User: The target is a DUF4952 domain-containing protein from Stenotrophomonas, possibly just one domain of it.

Target sequence: MSNPMFHPALYVLLLASLSGDRAPAQALADWELQGRADGLARPDTRCQDFLQAMGRKPAGLEYVGCTQDDVSYIKPMQAHYRVAGARAEQVEAYLHATFGMPVLRYTCCGWSNGGPYTWREGADTLRYQIGMGVESLPHDRAEWRRIEAFNVTVEVFRQSP

Starting minibinder: MKLYYYRKNGPFYYFYFPEGLVLLYRHRGKIYVQFDGFKDDKIKEEVLKIVLKFLRKKERRRR

All structures and outcomes here are computed, and none is confirmed by experiment.

What happens to affinity when the binder gets Y to M at position 5 and G to Q at position 20?

Advisor: Predicted affinity falls sharply, and no reliable pose emerges. The binder's Y5, on its first strand, lies against target I74, P76 and F157 and hydrogen-bonds to Q78 and E155, while binder G20 has no lasting contact. Methionine lacks the ring and hydroxyl, a plausible cause, though neither change is tested alone. The starting design remains the template.

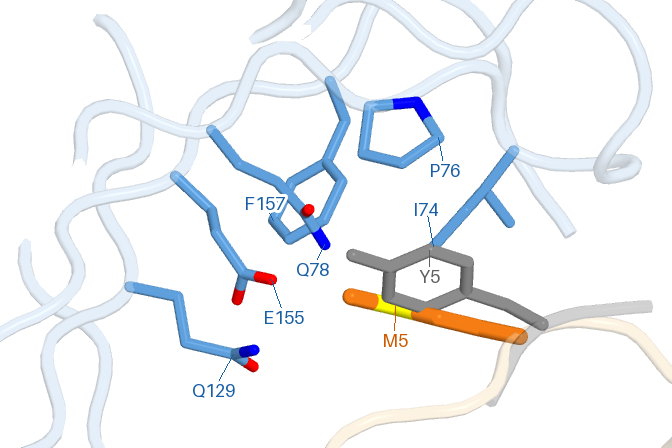
Y to M at position 5, with the old side chain gray, the new one orange and target residues, including Q78, E155 and F157, blue. Dashes in these pictures mark polar contacts in a single prediction; a bond that most other predictions lack is treated as absent in the text.

User: Should F to S at position 12 with G to E at position 37 be avoided?

Advisor: No, the pair boosts predicted binding and becomes the template. On the binder's second strand, S12 trades phenylalanine's packing against target T107 and S112 for a hydrogen bond to S112. Binder loop position 37, previously uninvolved, now forms a salt bridge and a hydrogen bond with target R36. The pose also shifts, so the credit is unclear.

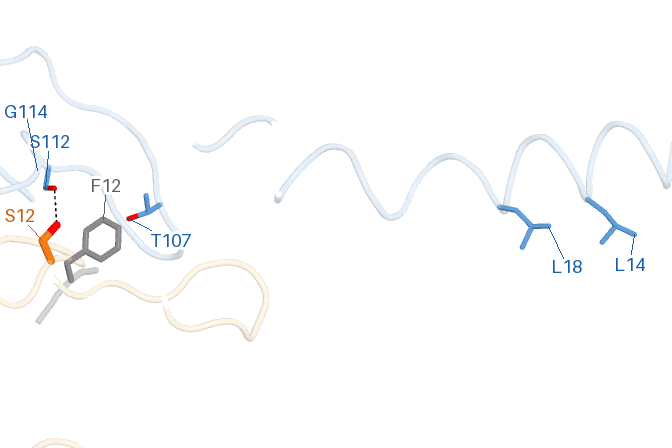
F to S at position 12, near target T107 and S112.

User: If the binder carried R to K at both positions 7 and 28, would binding get stronger?

Advisor: No, it is predicted to weaken. On the binder's first strand, K7 keeps the salt bridge to target E155 but exchanges packing on T153 for a hydrogen bond to Q129. Binder loop residue 28 loses only a glancing touch with target C108.

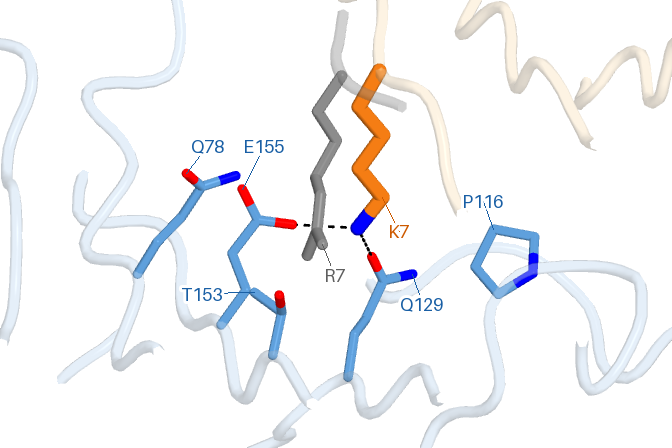
R to K at position 7, near target Q129, T153 and E155.

User: Does N to L at position 9 reduce affinity?

Advisor: Yes, predicted affinity drops steeply, with no dependable pose. The binder's N9, on the first strand, hydrogen-bonds to target N113 and the backbone of M132 and G133. Leucine's side chain cannot make those bonds, which probably explains the loss.

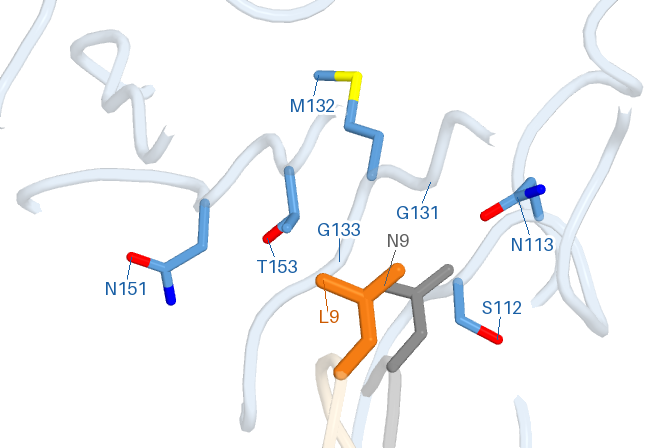
N to L at position 9, near target N113, M132 and G133.

User: Is the interaction likely to be reinforced by N to L at position 9 with R to K at position 28?

Advisor: No, the prediction has it badly undermined, without a settled pose. Losing the binder's N9 is enough for that, so K28's effect is hidden.

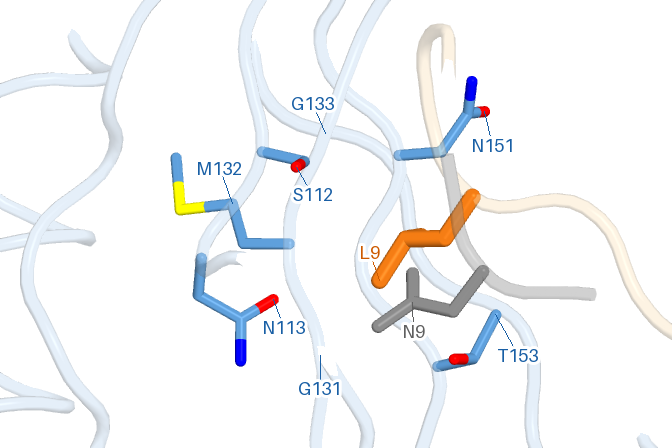
N to L at position 9, beside target S112, N113 and M132.

User: Claim: a design with only R to K at position 7 binds about as well as the template. True or false?

Advisor: False; it is predicted to bind worse. The pose shifts, and binder K7 again reaches target E155 and Q129 but not T153. Charge alone seems insufficient; arginine's broad, flat tip may fit better.

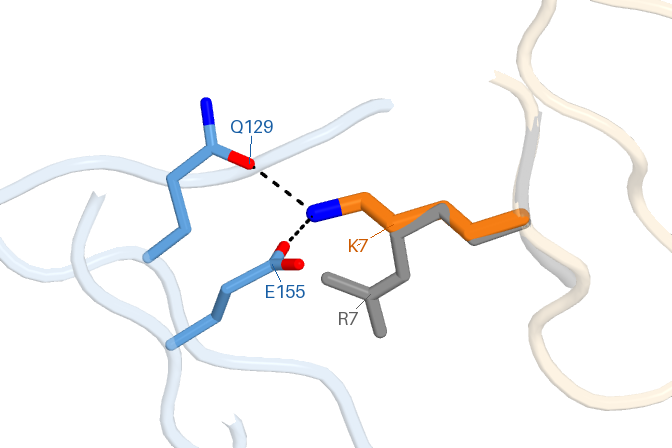
R to K at position 7, near target Q129 and E155, with the old binder overlaid on the new pose.

User: What does G to H at position 10 do to affinity?

Advisor: Computed affinity plunges, and the pose becomes uncertain. The binder's G10 sits in a loop grazing target W111, G133, V134 and E135. Histidine may be too bulky there, or the turn may need glycine's flexibility.

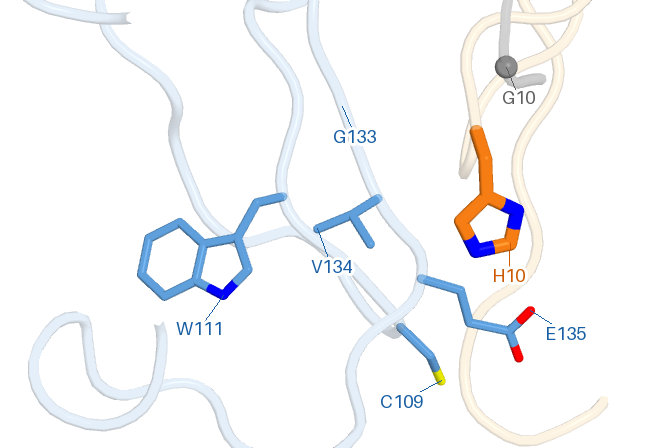
G to H at position 10, near target W111, V134 and E135.

User: Should R to K at position 7 with N to L at position 9 be avoided?

Advisor: Yes, predicted binding drops heavily, with no trustworthy pose. Each change is unfavorable alone, and together they remove the binder's arginine and amide from the same strand.

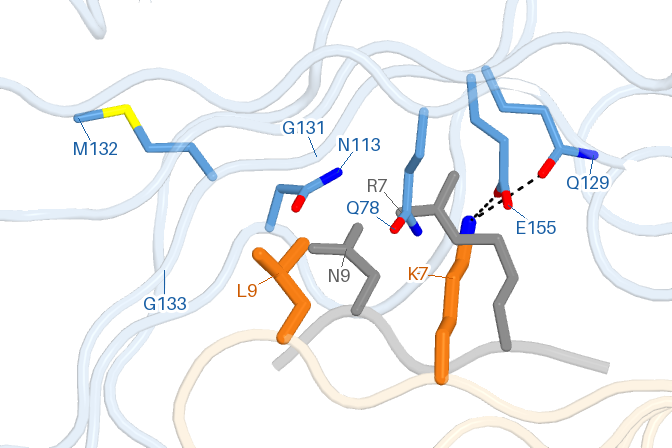
N to L at position 9 and R to K at position 7, near target N113, M132 and E155.

User: Would N to L at position 9 with Y to K at position 25 strengthen binding?

Advisor: No, modelled binding is far weaker. In a shifted pose, binder L9 rests on target G131 and M132 without asparagine's hydrogen bonds. On the binder's third strand, K25 swaps tyrosine's packing against target W31 and T107 for hydrogen bonds to T107 and the C108 backbone. These evidently do not compensate.

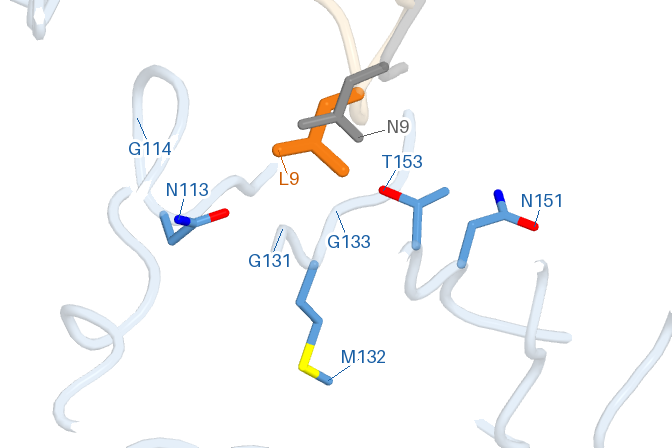
N to L at position 9, near target G131 and M132.

User: Does Y to W at position 14 with P to Q at position 18 reduce affinity?

Advisor: No, predicted affinity increases, making this the template. On the binder's second strand, W14 keeps tyrosine's hydrogen bond to the target's G114 backbone and its packing on G115 and P116, and also reaches G131. Glycines leave backbone exposed, which may suit a wide ring. In a binder loop, Q18 meets target P161, where proline only brushed R36, so either change could contribute.

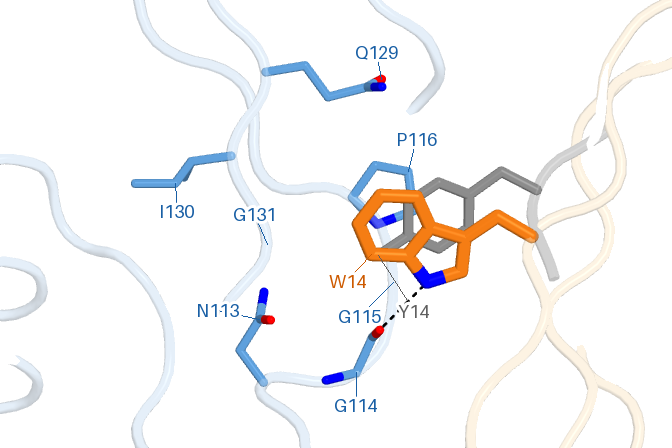
Y to W at position 14, near target G114, G115, P116 and G131.

User: Is N to L at position 9 likely to reinforce this template's interaction?

Advisor: No, it is predicted to undermine it severely, leaving no credible pose. Here the binder's N9 bonds to target S112, N113 and the M132 backbone, all polar partners that leucine cannot satisfy.

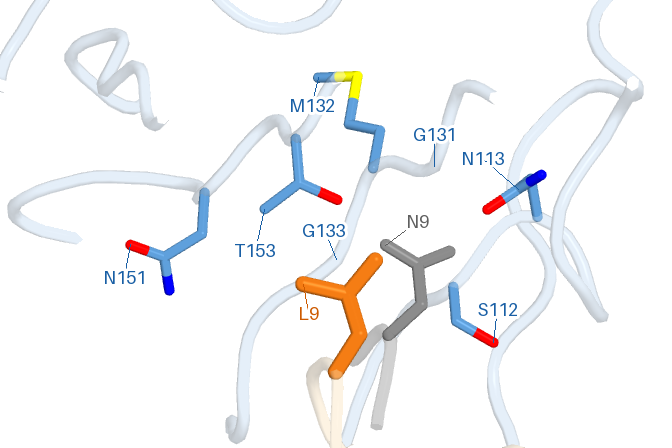
N to L at position 9, among target S112, N113 and M132.

User: Claim: S to F at position 12 leaves binding about equal. True or false?

Advisor: False; the design is predicted to bind better and becomes the template. The binder's restored F12 gives up serine's hydrogen bond to target S112 but packs against W31, T107, S112 and G114, probably covering more surface. This hints that the earlier pair's gain came from binder E37, though the surroundings have since changed.

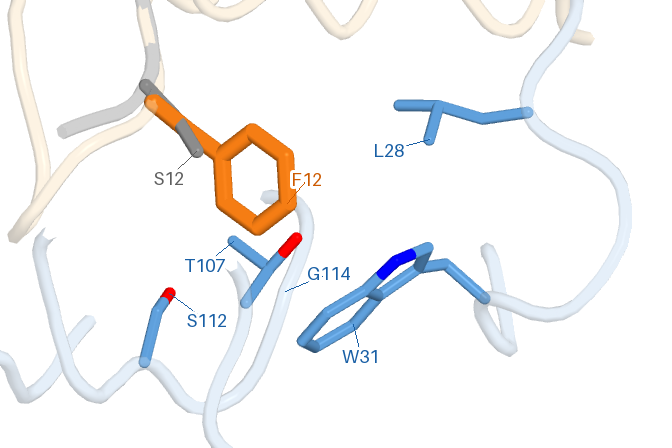
S to F at position 12, near target W31, T107, S112 and G114.

User: What happens with N to L at position 9 and L to F at position 48?

Advisor: Predicted affinity falls a long way, with no reliable pose. The binder's helix residue L48 touches target L15 and A25, but losing N9's hydrogen bonds could explain everything, so phenylalanine cannot be judged.

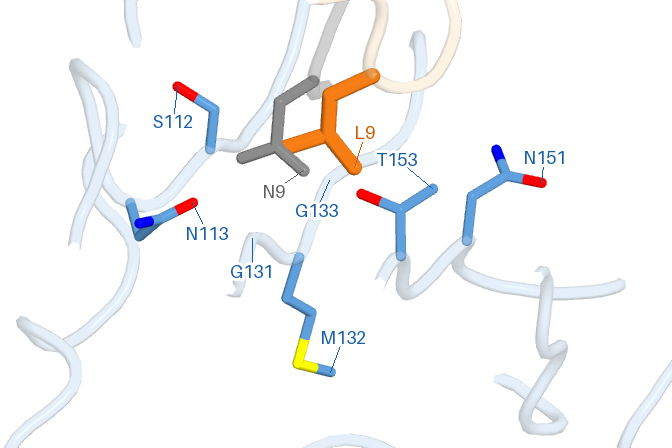
N to L at position 9, near target N113, G131 and M132.

User: Should W to Y at position 14 be avoided?

Advisor: Yes, predicted binding drops sharply. Binder Y14 retains the contacts with target G114, G115 and P116 but misses G131. Binder N9 also trades its backbone bond from target M132 to G133, and binder R7 leaves target T153. This single change shows that tryptophan matters in this template, perhaps by also positioning the neighboring strand.

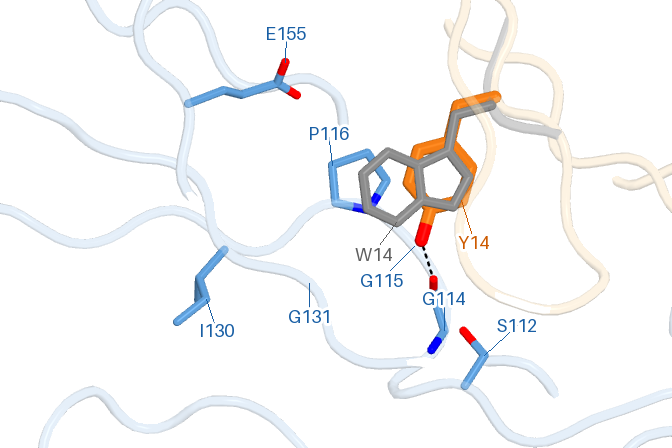
W to Y at position 14, near target G114, P116 and G131.

User: If the binder carried V to I at position 33 and K to Q at position 49, would binding get stronger?

Advisor: No, predicted binding stays about the same, and the template is kept. Position 33, on the binder's fourth strand, pairs with target Q26 and L28 through backbone hydrogen bonds, which either side chain allows. On the binder's helix, Q49 loses lysine's contact with target L18 at no apparent net cost.

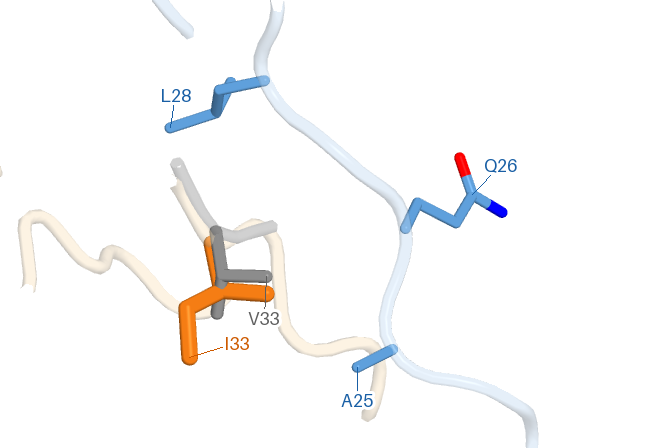
V to I at position 33, near target Q26 and L28.

User: Does N to L at position 9 with Y to K at position 25 reduce this template's affinity?

Advisor: Yes, computed affinity decreases greatly, and no pose is convincing. Besides N9's bonds, the binder loses the Y25 ring, which lies on target L28, T107 and C108. Lysine's own effect remains unknown.

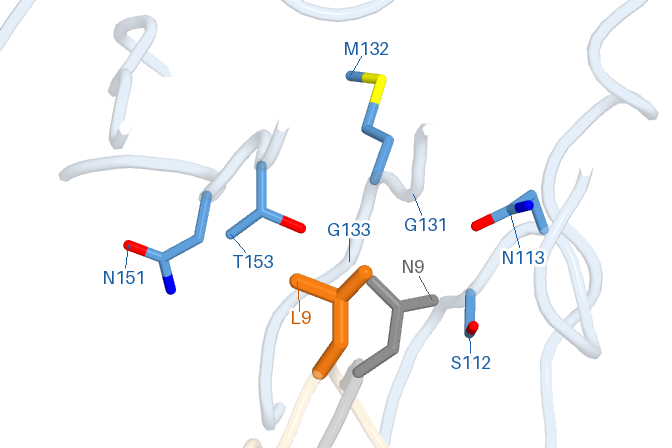
N to L at position 9, next to target S112, N113 and G131.

User: Is the interaction now likely to be reinforced by N to L at position 9 alone?

Advisor: No, it is predicted to be much weaker, again without a dependable pose. The binder's amide, linking target S112, N113 and M132, appears to be an anchor.

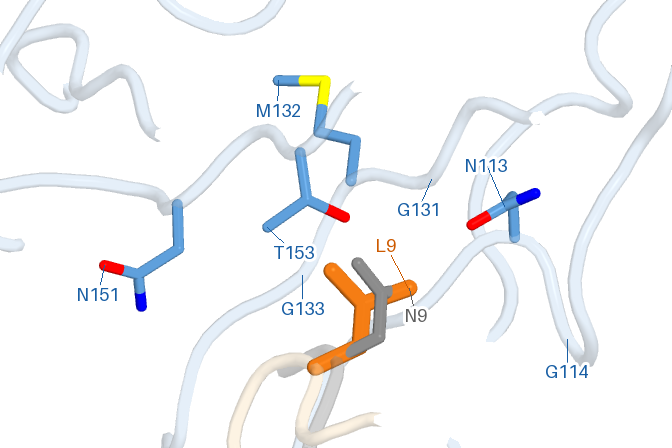
N to L at position 9, near target N113, M132 and G133.

User: Which design is best overall, and what does this target want?

Advisor: The best is the current template, predicted to bind far better than the start, with a confidently modelled interface. It carries Y to W at position 14, P to Q at position 18 and G to E at position 37.

Final sequence: MKLYYYRKNGPFYWFYFQEGLVLLYRHRGKIYVQFDEFKDDKIKEEVLKIVLKFLRKKERRRR

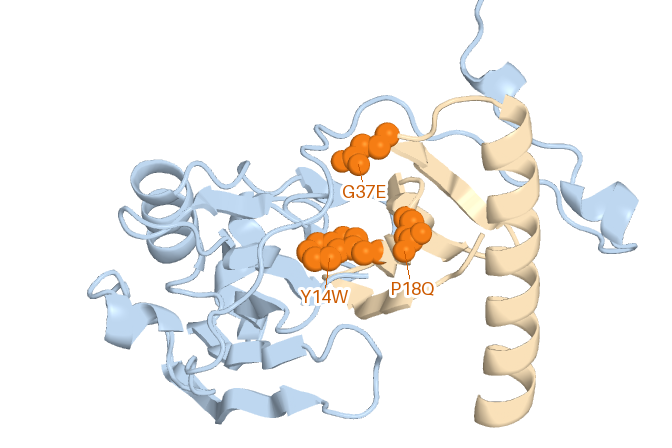
The final complex, with the target pale blue, the binder pale orange and side chains that differ from the start as orange spheres.

The predictions favor polar anchors on the binder's first strand: N9 bonding to target S112, N113 and M132, and R7 spanning target T153 and E155. A small G10 follows them. On the second strand they favor large aromatics, with F12 against target W31 and T107, and W14 over target G114 to P116 and G131.

Less certain, because they change only in pairs, are the binder's Y5 by target Q78 and E155, Y25 on target T107, Q18 by target P161 and acidic E37 opposite target R36. Binder positions 33 and 49 appear tolerant of the changes tried.

The predictions argue most strongly against leucine at binder position 9, histidine at 10 and tyrosine at 14, and more moderately against lysine at 7 and serine at 12.